# Antibody substitutions against a Roseateles lipoprotein

A tryptophan in a loop is the most distinctive residue of this site on the SmpA/OmlA domain-containing lipoprotein from Roseateles. The binder is an antibody Fv, with residues numbered sequentially along each chain. Every structure and outcome here is a model's prediction, and none has been measured.

Target sequence: MSARRTRGPVSRRQLLLGLAALAAGCAMTPAIRHDQLSLLSKGQTPAQVQALLGLPPLAQRSLTVEGRTLELHRYVLMTGSQPEVYVLAYEWGRLLYWGSIPEFKRQADPDLVRAITMMVGV

Starting design: VH: EVKLQESGGGLVQPGGSMKLSCVASGFTLDDSLMSWVRQSPEKGLEWVAEISVGQGNVATHYAESVKGKFIISRDDSKSRLYLQMNSLRAEDTGIYYCVLFIFNGRPTMYWGQGTSVTVSS VL: DIQLTQSPAFMAASPGEKVTITCSVSSSISTSALHWYQQKSETSPKPWIYGTSNLASGVPVRFSGSGSGTSYSLTISSMEAEDAATYYCQQSTEPPATFGGGTKLEIK

Modelled complex:
């Protein structure tokens, strides 16, 4: 097999293009950066948050918990090269809390704990 | 208990200026959204301006009808919200309410009693 | 700007009647971002129903809210004299947090 990177075996150029396409695919996944979290404040609307973060949420879900209507928006947060699920919670259409799933589960507000549990199943 | 009290309203001529004040008592203003909402017979309830402070950032937002004329500000050391109103016109006549939204647990909204503003020759 | 249109602008109801007030929104919004306020003469508006269907503290259970997308309603199952007031809807999906034009409800 020629190392010339041509039609038969995967060439070095085609391998590099394949790696670039894979990296481009990862870069096309909508993700927020850790430094953008400092832009968030309680009381922001979803439209304000989307403008600040520069992207829409990956998913959103309305949940009713103990007579409260909560709207959960899911994102991916990149800390260095490590992705994690990141969730923004709204009540009154206003940003109330944001965190990773473990951070939600440690909240003192039991309704937020219940909401994240309902969203993720466990 | 949280209490809001507006002041500074009254009669003003067209083209004039007026500064409204709102004193909030019974809590600290961290993680809060403060707004001015006005009400008139012609337009009903109108959101006018809001100001928030969080994580060292101050953000303001204005209704298009008052942008460039009105300035919202807050002084957290005095628990006060202000609305500087300039270039007043008859359309700015109404009752101006101070509105506070607190996010230290379950979100809670408070309204003041309102202060009357009349723009008339 | 998101426009909210309330209907009717005015109505009267006898004690015990079912009352329905509607709010039409110019574009689809989340149910978490549609709210209702009650205002009585000479007083400030009070939060009444938030997130479409959640009653604010102290609101009688004869009140309910429903809707989704662009169409929302406030319902009183059995009109009481103290329910006479003006009712406003509001959206908080995006600034400006616009209000409906109000529905004045009187007792017959």
């Amino acid at each position: 097999m020629s190392a010339r990177r041509t039609r038969g075996p995967v060439s070095r150029r085609q391998l590099l293009l394949g790696l670039a396409a894979l990296a481009a695919g990862c870069a096309m996944t909508p993700a927020i950066r850790h430094d953008q979290l400092s832009l968030l404040s309680k009381g922001q609307t979803p439209a304000q948050v989307q403008a600040l973060l520069g992207l829409p949420p990956l998913a959103q879900r309305s949940l009713t918990v103990e007579g409260r209507t909560l709207e959960l928006h899911r994102y991916v947060l990149m800390t260095g090269s490590q992705p994690e699920v990141y969730v923004l919670a709204y009540e009154w259409g206003r940003l109330l809390y944001w965190g990773s799933i473990p951070e939600f589960k440690r909240q003192a507000d039991p309704d937020l704990v219940r909401a994240i549990t309902m969203m993720v199943g466990v | 208990e949280v209490k809001l009290q507006e002041s500074g309203g009254g009669l003003v001529q067209p083209g004039g200026s007026m500064k409204l004040s709102c004193v909030a008592s019974g809590f600290t203003l961290d993680d809060s959204l403060m707004s001015w909402v006005r009400q008139s017979p012609e337009k009903g309830l109108e959101w006018v301006a809001e100001i928030s402070v969080g994580q060292g950032n101050v953000a303001t937002h204005y209704a298009e009808s008052v942008k460039g004329k009105f300035i919202i500000s807050r002084d957290d050391s005095k628990s006060r919200l202000y609305l500087q109103m300039n270039s007043l016109r008859a359309e700015d006549t109404g009752i101006y309410y101070c509105v506070l939204f607190i996010f230290n647990g379950r979100p809670t909204m408070y309204w003041g009693q309102g202060t009357s503003v009349t723009v008339s020759s | 700007d998101i426009q909210l249109t309330q209907s009717p602008a005015f109505m009267a109801a006898s004690p015990g009647e079912k009352v329905t007030i509607t709010c039409s929104v110019s574009s689809s919004i989340s149910t978490s971002a549609l709210h209702w306020y009650q205002q009585k003469s000479e007083t400030s508006p009070k939060p009444w129903i938030y997130g479409t269907s959640n009653l604010a503290s102290g609101v009688p259970v004869r009140f309910s809210g429903s809707g989704s997308g662009t169409s929302y309603s406030l319902t009183i199952s059995s009109m009481e004299a103290e329910d006479a007031a003006t009712y406003y809807c509001q959206q908080s999906t995006e600034p400006p947090a616009t209000f409906g034009g109000g529905t004045k409800l009187e007792i017959k």

That tryptophan, target W92, touches both antibody chains. Each variant is made from the running best and compared with it, beginning with the starting design.

## CDR-H3 and CDR-L1

Does heavy-chain F103L with light-chain T31G/Y50R weaken the predicted interaction?

Result: Yes, greatly. F103 in CDR-H3 lies against target K42, G43, R94 and L96, and its backbone hydrogen-bonds to K42. Leucine keeps only a contact with K42, suggesting that this patch suits a broad ring. Light-chain R50 still meets target W92 and G31 gives up only fleeting contacts, but either may share the blame.

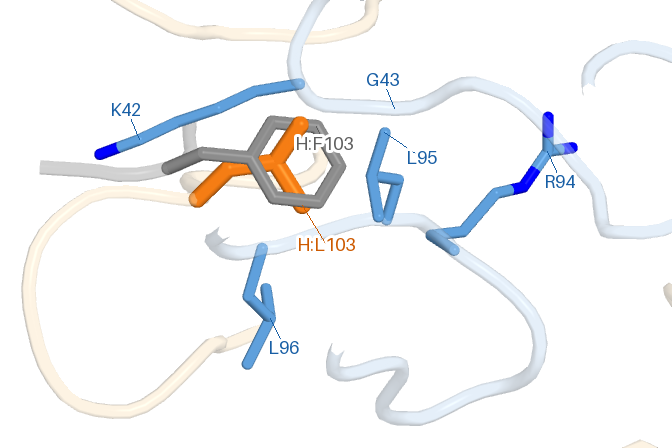
Heavy-chain F103L by target K42, G43, R94 and L96, with the old side chain gray, the new one orange and target residues blue. Only one of the repeated predictions is pictured each time, with dashes for its possible hydrogen bonds; the discussion ignores those that don't recur across predictions.

Would ordering heavy-chain D31Y/F103D be expected to give a better binder?

Result: No, a much worse one is predicted. D103 forms a salt bridge with target K42 and touches L96, but leaves G43 and R94. In CDR-H1, Y31 only grazes K42, which D31 rested against. The new charge pair apparently cannot repay the lost surface contact.

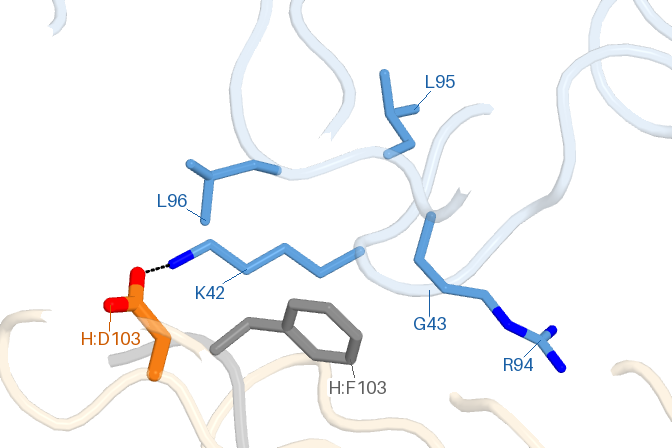
Heavy-chain F103D by target K42, G43, R94 and L96.

If heavy-chain L33I and light-chain S32L/H35R were made, would modelled binding suffer?

Result: Yes, severely, and the binder can no longer be placed reliably. In the running best, heavy-chain L33 touches target R94, light-chain S32 bonds backbone to backbone with target G93, and light-chain H35 both touches target W92 and hydrogen-bonds to its backbone. Longer side chains may crowd this loop, though no substitution can be singled out.

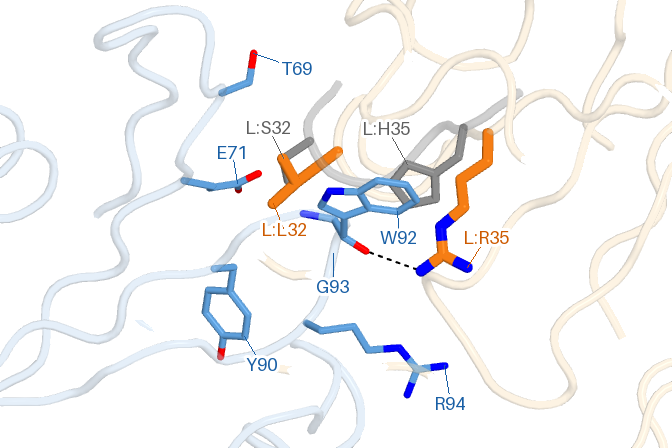
Light-chain S32L/H35R by target E71, W92 and G93.

## CDR-L3 and the surroundings of target W92

Does light-chain S92T/T93Y push the predicted affinity up or down?

Result: Up. In CDR-L3, T92 keeps serine's hydrogen bond to the target W92 backbone and also reaches R94. Y93 preserves the backbone hydrogen bonds to target T45 and A47 while adding contact with P46, a natural partner for an aromatic ring. Extra surface on an intact bonding pattern plausibly explains the gain. Both substitutions enter the running best.

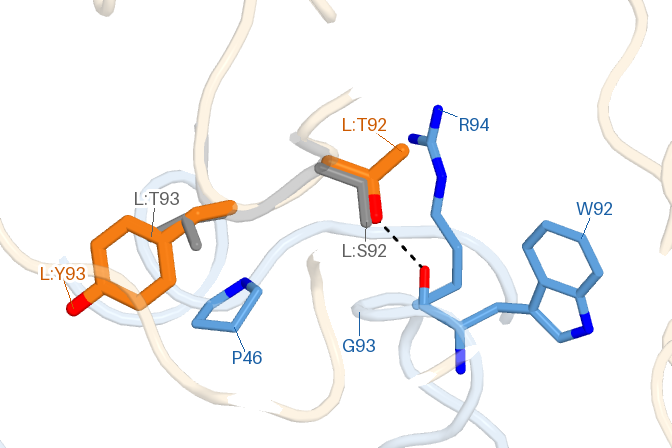
Light-chain S92T/T93Y by target P46, W92 and R94.

Is heavy-chain G54S with light-chain T92E predicted to gain or lose affinity?

Result: It loses a great deal in the model. Light-chain E92 makes a salt bridge with target R94 but gives up the hydrogen bond to the W92 backbone. A carboxylate cannot donate a hydrogen bond as a hydroxyl can, which may account for the loss. Heavy-chain position 54 merely brushes target S41 either way.

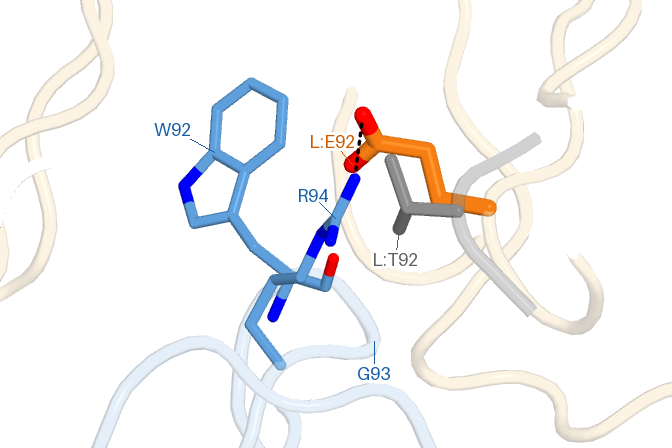
Light-chain T92E by target W92, G93 and R94.

Does light-chain Y50I/G51S weaken the modelled interaction?

Result: No, it is predicted to be essentially unaffected. Framework I50 touches target W92 as the tyrosine does. In CDR-L2, S51 trades glycine's backbone hydrogen bond to target T69 for a contact there and a hydrogen bond to the W92 backbone, while light-chain N54 shifts from target R68 and T69 to G67. The exchanges seem to cancel, and the running best stays.

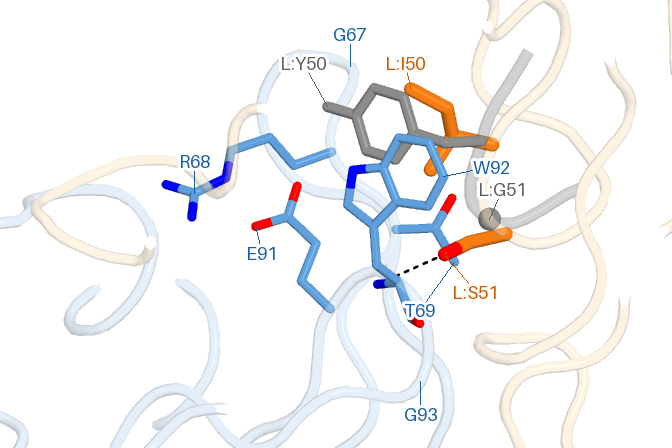
Light-chain Y50I/G51S by target T69, E91 and W92.

Would ordering heavy-chain F101Q/M109Y with light-chain Y93L be expected to give a better binder?

Result: No, the prediction is far worse. Light-chain L93 still touches target P46 but loses the backbone hydrogen bonds to T45 and A47. In CDR-H3, polar Q101 only skims target W92, where phenylalanine sat firmly, while Y109 keeps methionine's contact with it. Positions 93 and 101 are the likelier causes.

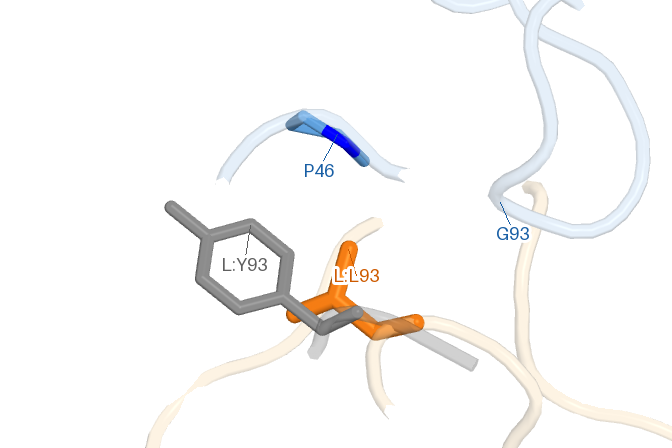
Light-chain Y93L by target P46 and G93.

If heavy-chain F101L and light-chain A56L were made, would modelled binding suffer?

Result: No, it is predicted to improve. Heavy-chain L101 touches target R94 as well as W92, and light-chain L56 in CDR-L2 just reaches W92, where alanine had no lasting contact. Heavy-chain R106 also gains a salt bridge with target D111. Nonpolar side chains around the tryptophan plausibly help, though the credit cannot be divided. Both substitutions are carried forward.

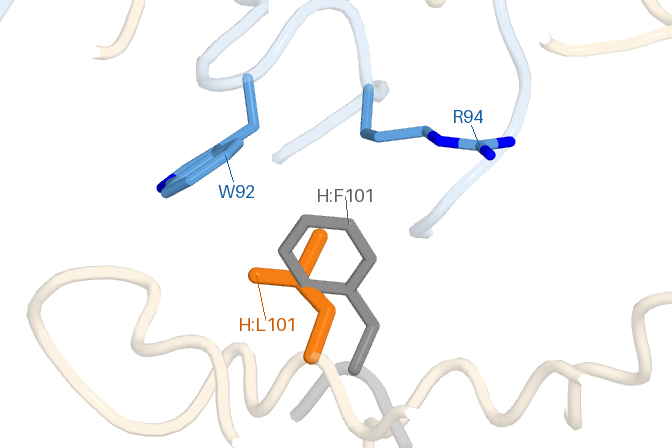
Heavy-chain F101L by target W92 and R94.

Does heavy-chain L101F/M109Y with light-chain P95H push the predicted affinity up or down?

Result: Neither direction, it seems. Heavy-chain F101 meets the same target residues as leucine, and Y109 stays on target W92 while adding a hydrogen bond to R94. Light-chain H95 hydrogen-bonds to target Q48 but leaves T45. Losses elsewhere, including heavy-chain F103's contact with target R94, may offset the new bonds. The running best is unchanged.

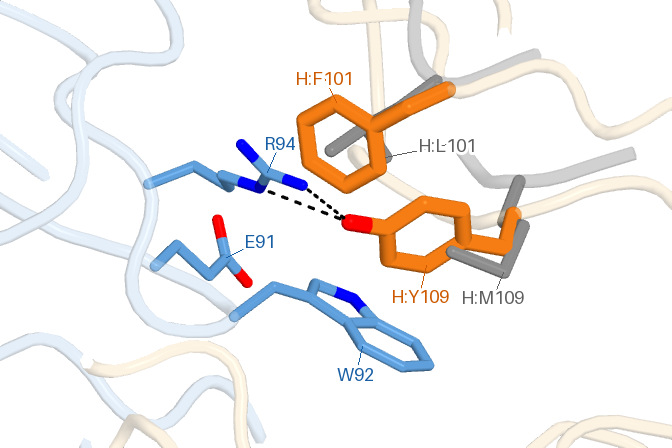
Heavy-chain L101F/M109Y by target E91, W92 and R94.

Is light-chain G51P/Y93L predicted to gain or lose affinity?

Result: The modelled affinity falls sharply. P51 touches target T69 but loses glycine's backbone hydrogen bond to it. L93 keeps its hold on target T45 and P46 but loses the backbone bond to A47. Both variants carrying Y93L lose that bond and fare badly, which casts suspicion on leucine without isolating it.

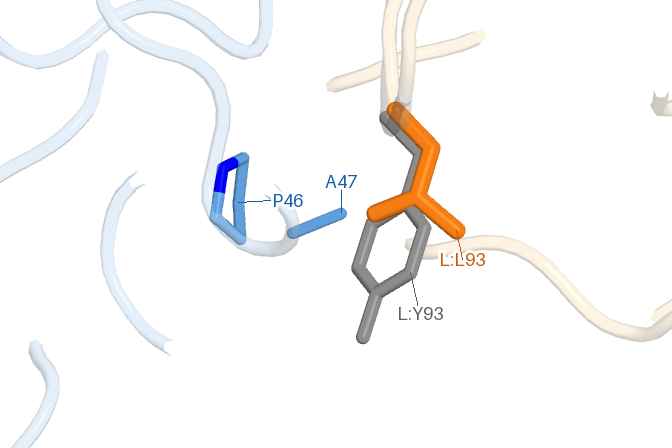
Light-chain Y93L by target P46 and A47.

## Target T45, E91 and R94

Does heavy-chain I102D with light-chain A33S/P95I weaken the predicted interaction?

Result: No, the modelled interaction tightens. Light-chain I95 keeps proline's contact with target T45 but drops Q48, and S33 in CDR-L1 only grazes target P46 and G93. Heavy-chain position 102 has no lasting target contact before or after. Light-chain L56 settles against target W92, but the contacts otherwise explain little. All three substitutions join the running best.

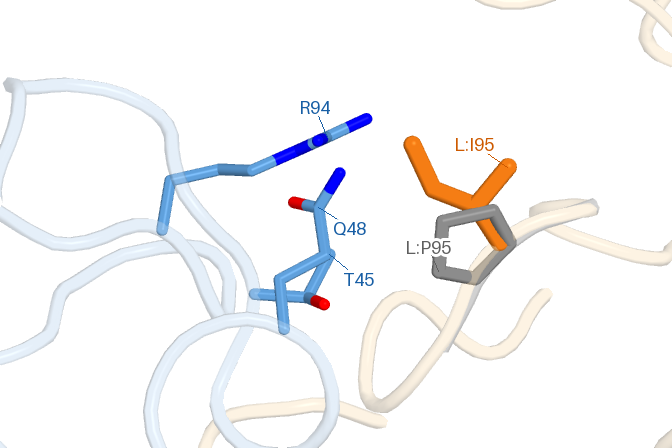
Light-chain P95I by target T45, Q48 and R94.

Would ordering heavy-chain P107I with light-chain Y50N be expected to give a better binder?

Result: No, an equivalent one is predicted. In CDR-H3, I107 keeps proline's contacts with target E91 and L96, reaches W92, and makes backbone hydrogen bonds to E91 and W92. However, light-chain N50 loses tyrosine's hydrogen bond and contact with target E91, and heavy-chain L101 leaves target W92 and R94. The trade appears even, and neither substitution is kept.

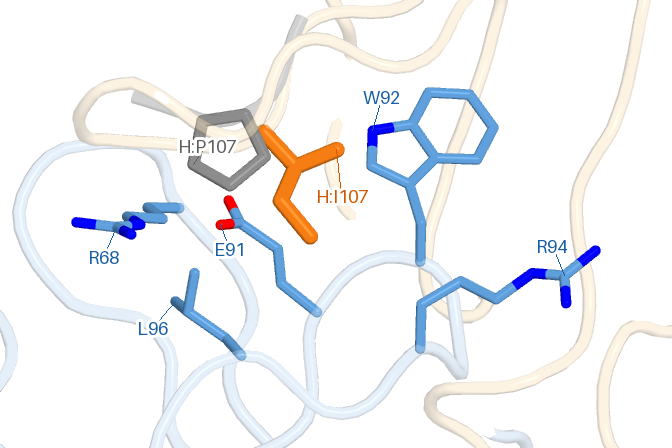
Heavy-chain P107I by target E91, W92 and L96.

If heavy-chain V53P and light-chain I95L were made, would modelled binding suffer?

Result: No, it is expected to hold steady. P53 in CDR-H2 rests against target K42 as valine does, and light-chain L95 touches target Q48 in addition to T45. These nonpolar swaps preserve the existing contacts, and the running best stays.

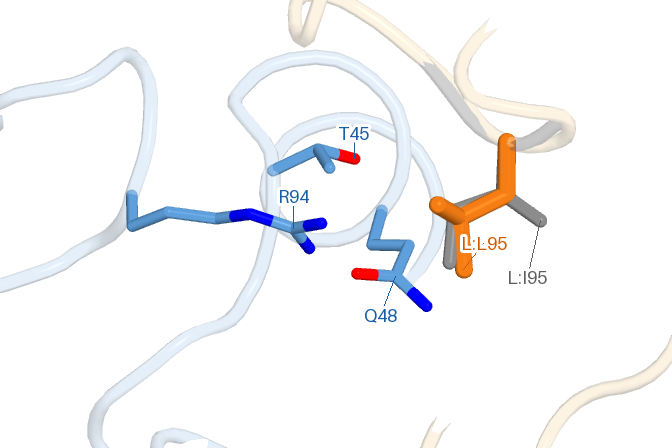
Light-chain I95L by target T45, Q48 and R94.

Does heavy-chain F103S with light-chain S32R push the predicted affinity up or down?

Result: Far down, with no trustworthy model of the complex. Serine removes the heavy-chain ring that covers target K42, G43, R94 and L96. Arginine might seem a match for target E71, but light-chain S32 sits backbone to backbone with target G93, where there may be little room. Either substitution could be responsible.

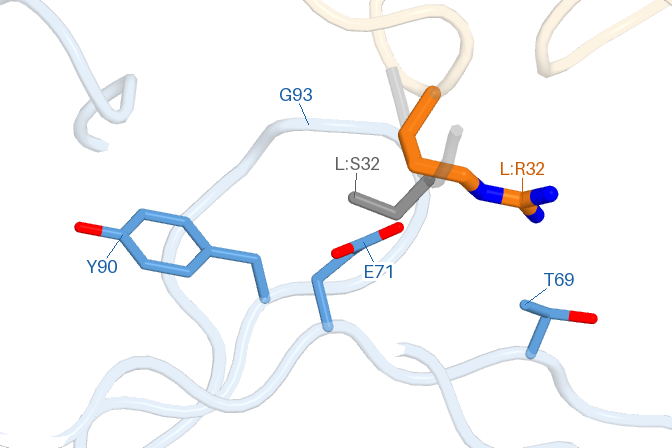
Light-chain S32R by target T69, E71 and G93.

Is heavy-chain E50Y/L101F with light-chain I95D predicted to gain or lose affinity?

Result: It loses affinity in the model. Heavy-chain Y50 in CDR-H2 gives up glutamate's salt bridge with target R94 and only brushes Q48. Light-chain D95 takes over the pairing with R94 but leaves T45, while heavy-chain F101 matches leucine's contacts. Moving the negative charge appears to be a poor exchange.

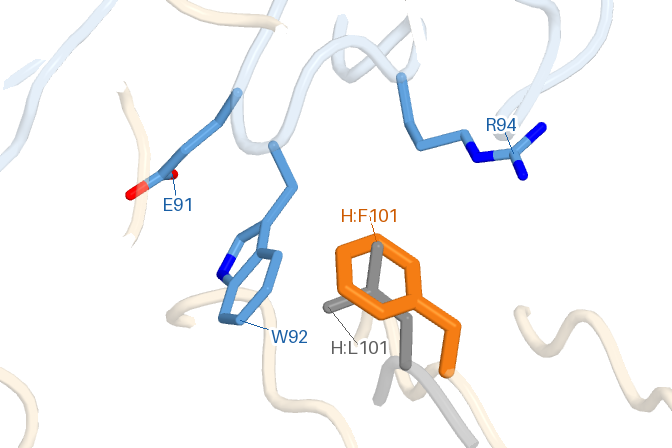
Heavy-chain L101F by target E91, W92 and R94.

Does light-chain L56I/T92S weaken the predicted interaction?

Result: No, the model shows essentially no change. I56 lies against target W92 as leucine does, and light-chain S92 keeps the hydrogen bond to the target W92 backbone. This suggests that the hydroxyl matters more than threonine's methyl group. Neither substitution is kept.

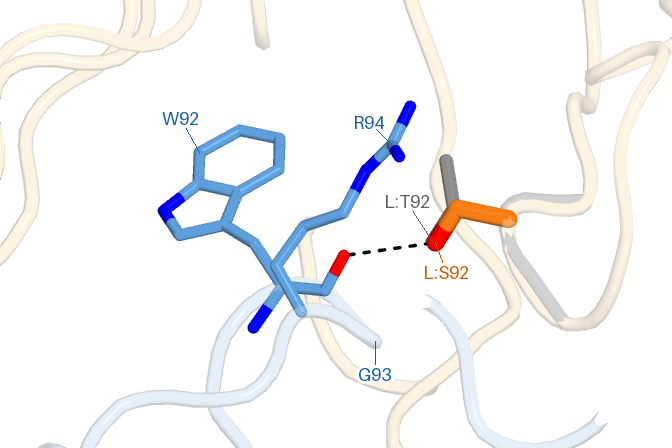
Light-chain T92S by target W92, G93 and R94.

## What this target wants from a binder

The best design overall carries heavy-chain F101L/I102D and light-chain A33S/A56L/S92T/T93Y/P95I. It is predicted to bind far better than the starting design, with a confidently modelled interface.

Final design: VH: EVKLQESGGGLVQPGGSMKLSCVASGFTLDDSLMSWVRQSPEKGLEWVAEISVGQGNVATHYAESVKGKFIISRDDSKSRLYLQMNSLRAEDTGIYYCVLLDFNGRPTMYWGQGTSVTVSS VL: DIQLTQSPAFMAASPGEKVTITCSVSSSISTSSLHWYQQKSETSPKPWIYGTSNLLSGVPVRFSGSGSGTSYSLTISSMEAEDAATYYCQQTYEIPATFGGGTKLEIK

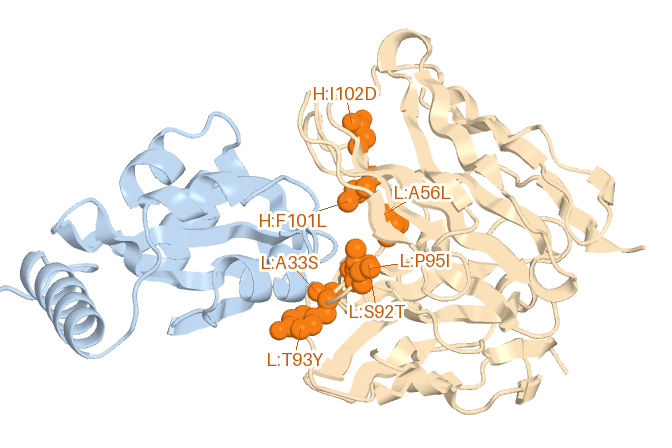
The whole final complex, with the target pale blue, the binder pale orange and side chains that differ from the start as orange spheres.

The predictions favor surrounding target W92 with nonpolar or aromatic side chains at heavy-chain 101 and 109 and light-chain 56, while light-chain 50 is more permissive. They also favor hydrogen bonds to the target W92 backbone from light-chain H35 and from serine or threonine at light-chain 92, with a small light-chain S32 beside target G93.

Around that core, the models prefer heavy-chain F103 across target K42, G43, R94 and L96, and heavy-chain E50 paired with target R94. Light-chain Y93 covers target P46 while its backbone holds T45 and A47. Light-chain 95 accepts isoleucine, leucine or histidine.

The predictions argue against smaller residues at heavy-chain 103, glutamine at heavy-chain 101, bulk at light-chain 32 and leucine at light-chain 93, although each was tried only alongside other substitutions. They also discourage trading an established ring contact or backbone hydrogen bond for a new salt bridge.